Researcher: The target is the copper chaperone PCu(A)C from Alphaproteobacteria, possibly just one domain of it.
Target sequence: MTERSMMTTRRTLGIGLAALALTPGVAGAHEPRRGPNGGQKVDIGQNHGELVAQGGTLRLFLFDGADRPLPAAGASAQAVVLAGGRQATVALTPAGANVLAGSGDFTAARGMRAVVTLTLPNQRPVQARFTPMDQD
The starting binder, a 93-residue minibinder: MSLRERLRSIFEDFGYVNRGEEELVVAALAEAIAAGLSYEEVKRALMRALYALVMGGEEPESEEAEDRLVAKLWPPEFLEEFGRKLEEVVEEQ

Predicted complex (target, then binder):
């Protein structure tokens, strides 16, 4: 039996990636929580964002670090939605006082993932990851 | 500065990986570097760690699929600058 060098390299990478996949660290001091609009609320940059997914529509509610509504005027975001084994890109634009919204080619369902890149006026882009249908 | 501290510092100018996620990526990279992997192999570990932040324990269908998803989700200025700094860390070990 051979095997030494290939097994060592592959096992090391696999172990590291498996540990990453099993770690609940993203829920630390800023754990995802149910937001006031029934969505998933997470940290995004210095602020909080709550993502509500329904049908083919996303709404991103913006809050500052003290959980006060943060104006959406002048902000934009883009979401990449992973649902049903497919990817959809959704542009999110101002749709209310503290809301960015948009629609795309997806259907909200358990297991969906969304990666949102938010750009506030005069700020660098910041990104957050959501599982909006898997809250609890 | 320790290896983990050096890796952590690479994230300071970026908003594309939040603080909790930084430690997950740093752990994967530090493990690869400590195992003596080449920069190219450590770069694969970076791509897989970023993929896992989105996909969890699900493995990509191929390295090409992994790269496509990561490139869609993280902008090239982040990936290029992180890669450059990571190469420096690997070469100094």
């Amino acid at each position: 039996m051979t095997e030494r060098s290939m097994m060592t390299t592959r096992r090391t990478l696999g172990i590291g990636l498996a540990a990453l996949a099993l770690t609940p660290g993203v829920a630390g001091a800023h754990e995802p929580r149910r937001g006031p609009n029934g969505g998933q609320k997470v940290d995004i940059g210095q602020n909080h964002g709550e993502l509500v997914a329904q049908g083919g529509t996303l709404r991103l509610f913006l809050f500052d670090g003290a959980d006060r509504p943060l104006p959406a005027a002048g902000a934009s975001a883009q979401a990449v939605v992973l649902a049903g084994g497919r990817q959809a890109t959704v542009a999110l634009t101002p749709a209310g006082a503290n809301v960015l919204a948009g629609s795309g080619d997806f259907t909200a369902a358990r297991g969906m993932r969304a990666v949102v890149t938010l750009t506030l006026p005069n700020q660098r882009p910041v990104q957050a990851r959501f599982t909006p249908m898997d809250q609890d | 500065m320790s290896l983990r501290e050096r890796l952590r510092s690479i994230f300071e100018d970026f908003g594309y990986v939040n603080r909790g996620e930084e430690e997950l990526v740093v752990a994967a990279l530090a493990e690869a570097i400590a195992a003596g992997l080449s920069y190219e192999e450590v770069k694969r570990a970076l791509m897989r760690a970023l993929y896992a932040l989105v996909m969890g324990g699900e493995e990509p269908e191929s390295e090409e699929a992994e790269d496509r998803l990561v490139a869609k989700l993280w902008p090239p200025e982040f990936l290029e600058e992180f890669g450059r700094k990571l190469e420096e860390v690997v070469e100094e070990q």
What is the site like?

Modeller: On the target, it combines a leucine-rich helical stretch, including L13, L17 and L20, with strands carrying V80, L82, V115 and Q127 and the arginines R113 and R129. Structures and outcomes alike are computed rather than measured, with each effect coming from a comparison of predicted interfaces.

Researcher: Each swap goes into the binder's best version so far, the working design. Would the V54L variant bind less well than the starting design?

Modeller: Yes, far less well by prediction. Binder V54, in helix 3, rests against target V115 and R129 while its backbone hydrogen-bonds to R113. With leucine, no reliable complex emerges. The longer side chain may not fit where the backbone must come so close.

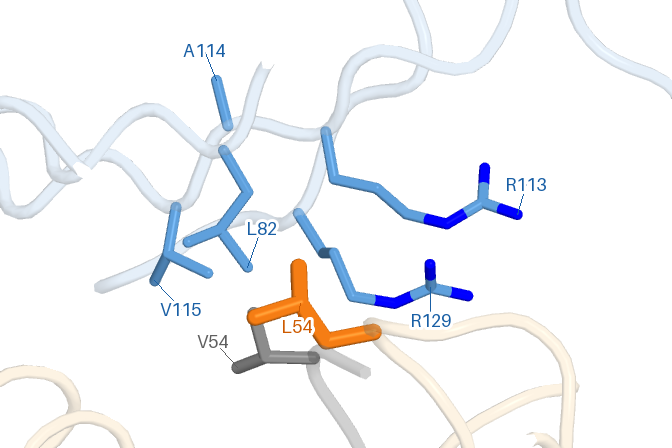
V54L near target R113, V115 and R129, with the old side chain gray, the new one orange and target residues blue. Here and below, any dashes link polar atoms that lie close in one sampled model; a bond that most other predictions lack is treated as absent in the text.

Researcher: Does L53F raise, lower or preserve binding?

Modeller: It lowers predicted binding sharply. Binder L53, also in helix 3, only grazes target R129, yet phenylalanine leaves the placement uncertain. So faint a contact explains little, though leucine may matter for the binder's own packing.

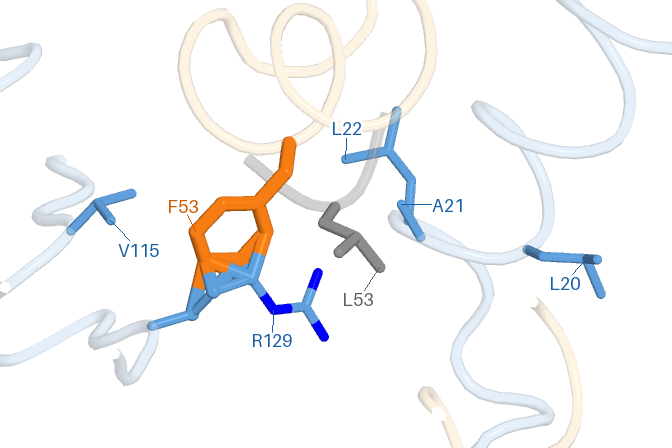
L53F with target L20, V115 and R129.

Researcher: True or false: D13W with E21Q would favor binding.

Modeller: False; the pair is predicted to disfavor it strongly. Binder D13, in a loop, makes a backbone hydrogen bond to target R124, and E21, in helix 2, lies against R129 in a salt bridge. The variant has no dependable pose. Glutamine cannot supply that charge, but the bulky tryptophan could also be responsible.

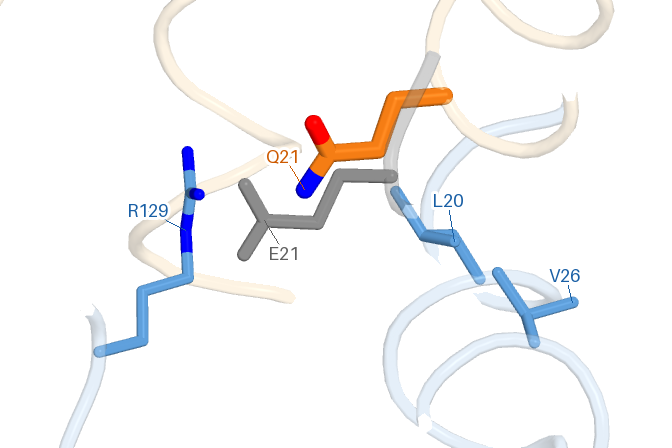
E21Q with target L20, V26 and R129.

Researcher: Does binding get worse or better with V54A and E58D?

Modeller: Much worse, the prediction says, with no convincing docking. Alanine offers less surface to target V115 and R129. Binder E58, in a loop, forms a salt bridge with target R113, and aspartate keeps the charge but shortens the reach. Either loss could matter.

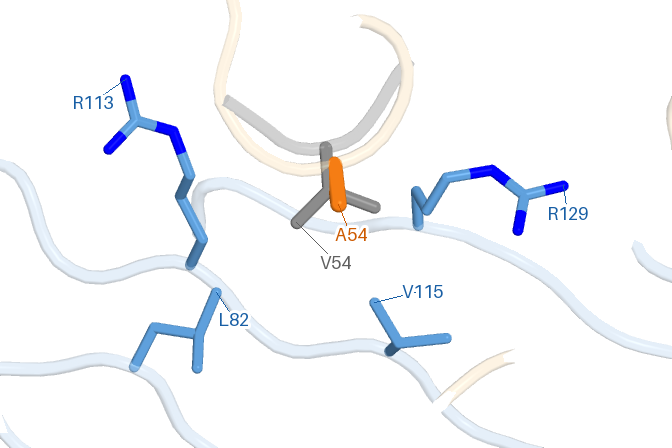
V54A, laid onto the earlier design's pose, with target R113, V115 and R129.

Researcher: Is the A52V variant worse at binding than the working design?

Modeller: Yes, it is modelled as worse. Binder A52, in helix 3, has no lasting target contact, while valine brushes L17 and the binder shifts. Binder Y16 gains a hydrogen bond to target Q127, A45 meets L13, and L73 bonds through its backbone to T117. However, binder G15 loses its backbone bond to Q127, and Y16 loses both P125 and R129. The loop's original contacts seem worth more than the replacements.

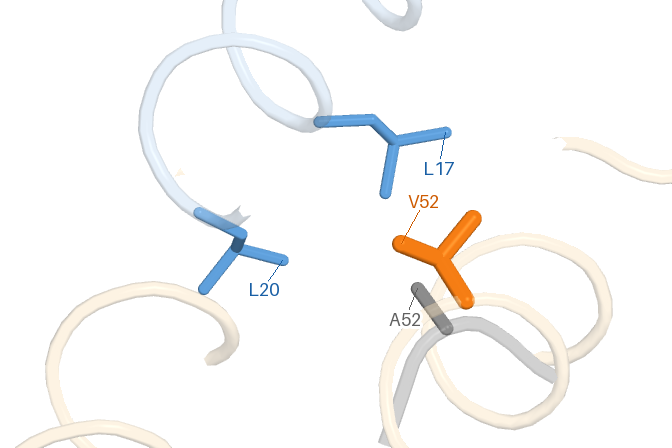
A52V with target L17 and L20.

Researcher: Would L37T with L53Q bind less well?

Modeller: Yes, far less well in the prediction, which cannot place the binder with confidence. Binder L37 is in a loop with no regular target contact, and L53 only skims target R129. Replacing two leucines with polar residues might weaken the fold, but the contacts don't settle it.

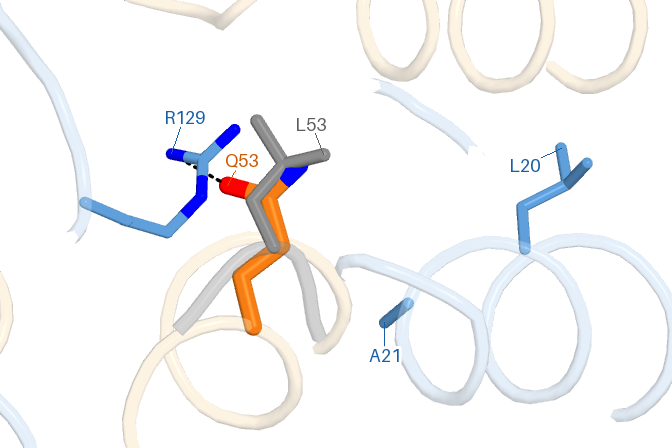
L53Q with target L20, A21 and R129.

Researcher: Does E22Q with K43E raise, lower or preserve binding?

Modeller: It raises predicted binding greatly, and both swaps enter the working design. Binder positions 22, in helix 2, and 43, in helix 3, make no consistent target contact before or after, so contacts don't explain the gain. The pair makes the binder slightly more negative, which might suit an arginine-rich site, but neither swap can be credited alone.

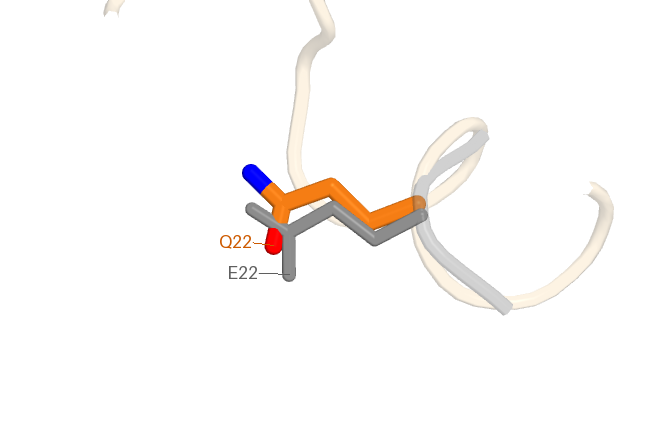
E22Q, with no target residue close enough to be drawn.

Researcher: True or false: relative to this working design, A45F would favor binding.

Modeller: False; it is expected to disfavor binding. Binder A45, in helix 3, sits against target L13. Phenylalanine reaches L17 as well, but the pose moves. Although a ring suits leucines chemically, its bulk may push the helix from a better position.

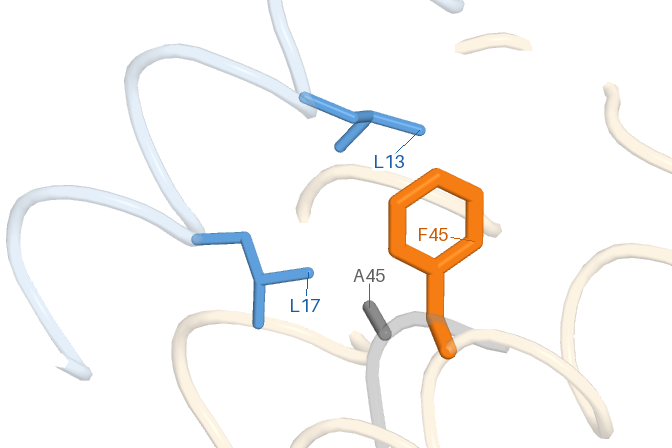
A45F with target L13 and L17.

Researcher: Does binding get worse or better with E21R and E41D?

Modeller: Far worse, as computed, and no trustworthy pose remains. Arginine at binder position 21 replaces the salt bridge partner of target R129 with a like charge. Binder E41, in helix 3, only lightly touches target M6, T8, T9 and L13. The charge reversal is the likelier cause, though it isn't isolated.

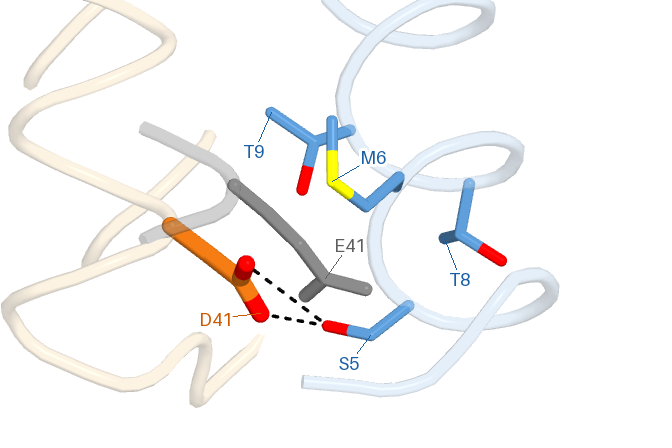
E41D with target S5, M6, T8 and T9.

Researcher: Is the E31R variant worse at binding?

Modeller: No, the two are predicted to be comparable, and E31 stays. That binder residue, in helix 2, has no stable target contact. Arginine just reaches target L20, the pose shifts, and binder R48 comes off target L17. With no salt bridge to break, this position appears to accept either charge.

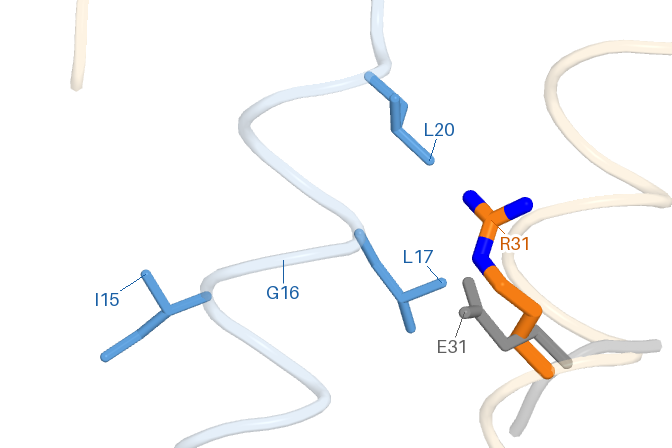
E31R with target G16, L17 and L20.

Researcher: Would L73P bind less well?

Modeller: Yes, predicted binding falls steeply, leaving no credible complex. Binder L73, in helix 4, nestles against target V80 and V115, and its backbone hydrogen-bonds to Q127. Proline shortens the hydrophobic side chain and tends to distort helices, so it probably disturbs both interactions.

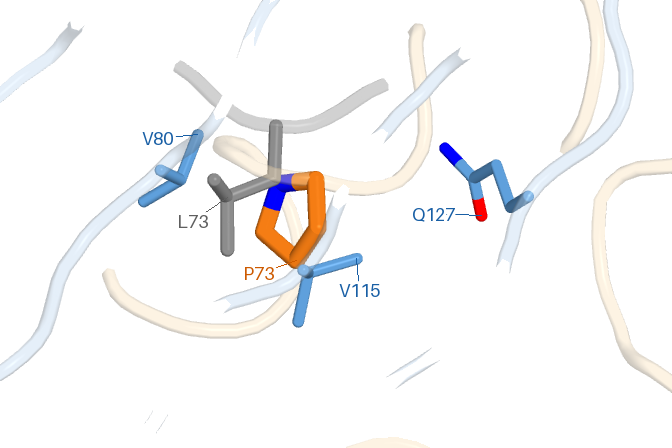
L73P with target V80, V115 and Q127.

Researcher: Does A49G raise, lower or preserve binding?

Modeller: It lowers it in the prediction. At binder position 49, in helix 3, alanine and glycine both just graze target L17 and L20, and binder K72 even gains contact with target Q87. Those contacts don't account for the drop. Glycine's flexibility may make the helix less stable.

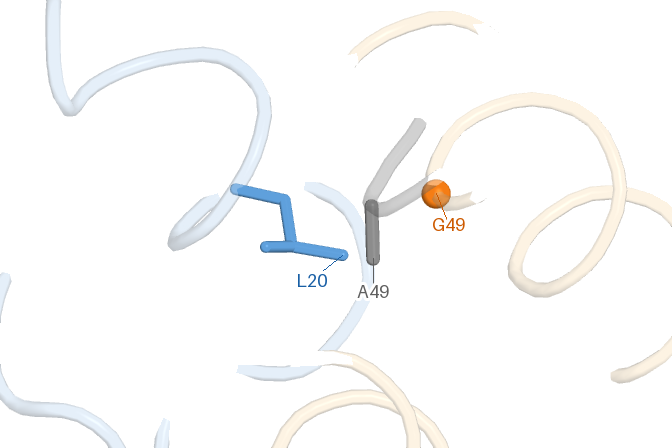
A49G with target L20.

Researcher: True or false: L24K would favor binding.

Modeller: False; modelled binding is about unchanged, so L24 stays. This binder leucine, in helix 2, leans on target V26, whereas lysine only brushes A27. The pose shifts and binder R48 leaves target L17. Both lost contacts appear dispensable.

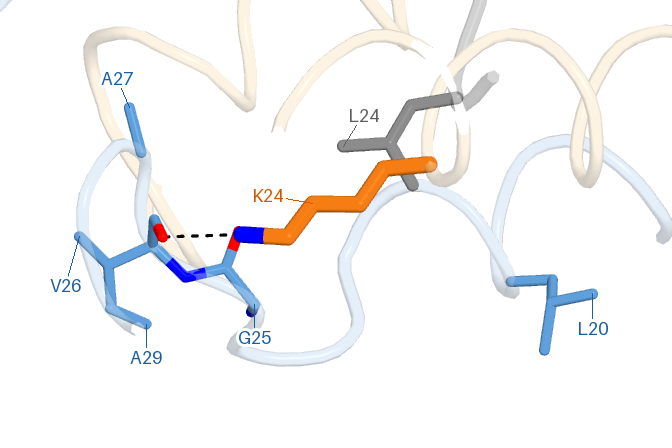
L24K with target L20, V26 and A27.

Researcher: Does binding get worse or better with Y16H?

Modeller: Much worse, by prediction. Binder Y16, in a loop, lies across target P125 and Q127 with a backbone hydrogen bond to R129. Histidine keeps the latter two but loses P125. The binder moves, and its M55 loses a backbone bond to target R113. Aromatic rings stack well on proline, and the smaller, more polar histidine may cover this surface poorly.

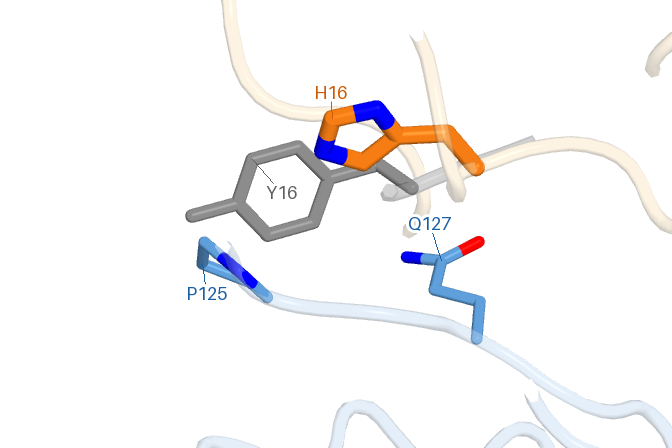
Y16H with target P125 and Q127.

Researcher: Is the K72R variant worse at binding?

Modeller: No, it is predicted to be better, and R72 joins the working design. Binder K72, in helix 4, rests on target V80. With a shift in pose, arginine keeps that contact and adds hydrogen bonds to Q87 and T89. Its longer side chain has several hydrogen-bond donors, which probably lets it span the two polar residues.

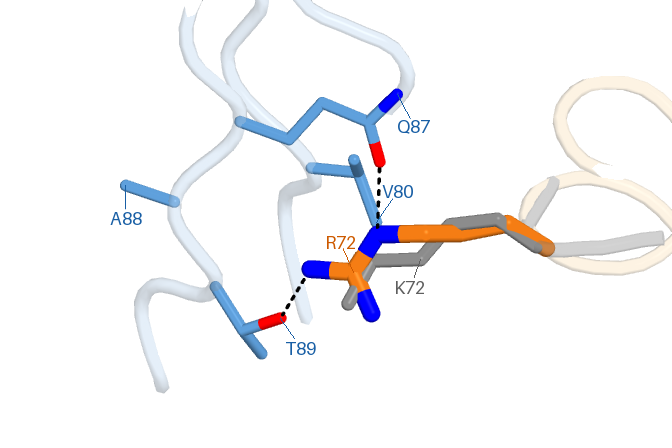
K72R with target V80, Q87 and T89.

Researcher: Would Y16F with E63D bind less well than that design?

Modeller: Yes, far less well, as modelled. Phenylalanine loses target P125 and only skims Q127 and R129, while binder position 63, in helix 4, loses its faint touch on target R10. In the shifted pose, binder N18 bonds to the backbone of target R129, R19 pairs with target D43, and V25 meets L17. But binder D13 and M55 lose their backbone bonds to R124 and R113, and E21 no longer packs against R129. Like histidine, phenylalanine may seat the loop less well than tyrosine, though E63D could contribute.

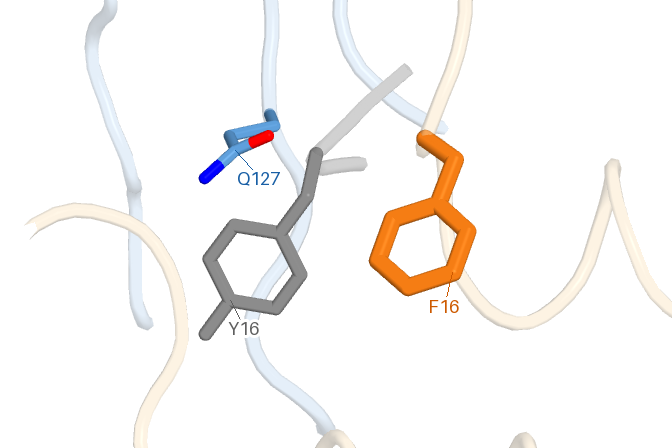
Y16F, with the old binder laid onto the new pose, beside target Q127.

Researcher: Does E21H with E58G raise, lower or preserve binding?

Modeller: It lowers predicted binding severely, with no reliable placement. The swaps remove the binder's acidic partners for target R129 and R113 at once. That plausibly explains the result, without showing which salt bridge matters more.

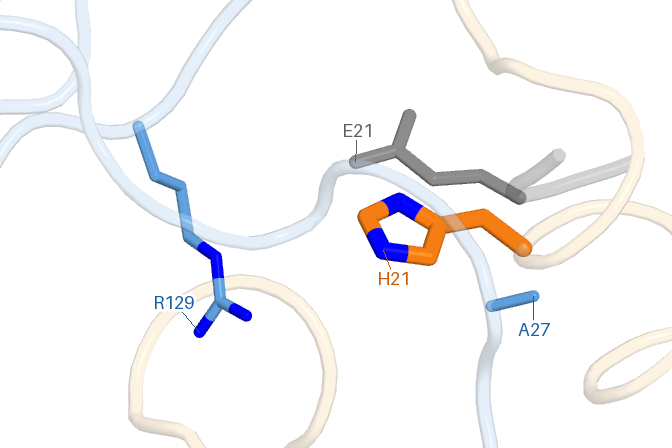
E21H with target A27 and R129.

Researcher: True or false: G15M would favor binding.

Modeller: False; it is computed to disfavor binding strongly. Binder G15, in a loop, hydrogen-bonds backbone to backbone with target Q127. Methionine keeps that bond and adds packing against target G45 and V126, but the pose moves and binder M55 stops packing on target R113. A side chain here may wedge the partners out of alignment or restrict a loop shape that glycine allows.

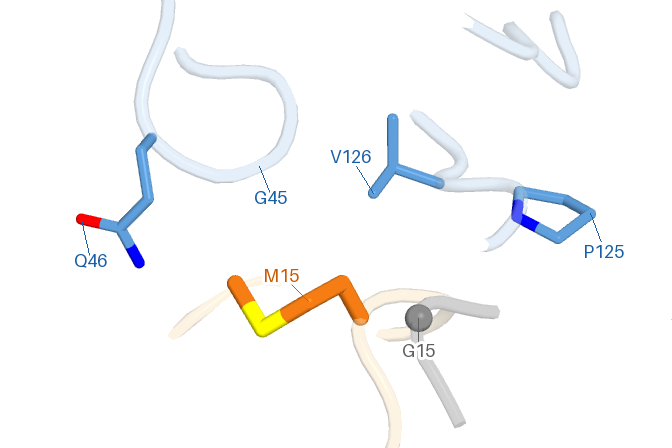
G15M with target G45, P125 and V126.

Researcher: Which design is best overall?

Modeller: The one carrying E22Q, K43E and K72R. It is predicted to bind far better than the start, with a confidently modelled interface.
Its sequence: MSLRERLRSIFEDFGYVNRGEQELVVAALAEAIAAGLSYEEVERALMRALYALVMGGEEPESEEAEDRLVARLWPPEFLEEFGRKLEEVVEEQ

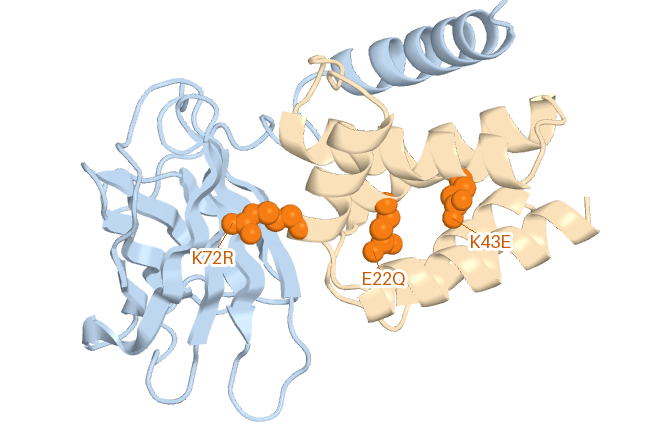
The final complex, with the target pale blue, the binder pale orange and side chains that differ from the start as orange spheres.

Researcher: What does this target want from a binder?

Modeller: The predictions favor a loop held against target R124 to R129 by backbone hydrogen bonds from binder D13, G15 and Y16, with glycine at 15 and tyrosine at 16. They favor glutamates at binder 21 and 58, facing target R129 and R113, although those were only changed alongside other swaps.

Hydrophobic contacts come from binder V54 on target V115, L69 on L82, and L73 on V80 and V115. The backbones of binder V54 and M55 bond to target R113, and L73 and W74 bond to Q127. At binder 72, arginine is preferred for reaching target Q87 and T89. Binder Q22 and E43 are favored as a pair, for reasons the contacts don't reveal, while 24 and 31 tolerate the positive residues tried.

The predictions argue against extra bulk at binder 15, 45, 52, 53 and 54, and against glycine at 49 or proline at 73 within the helices. Added contacts look unhelpful when they move the binder off the ones it already has.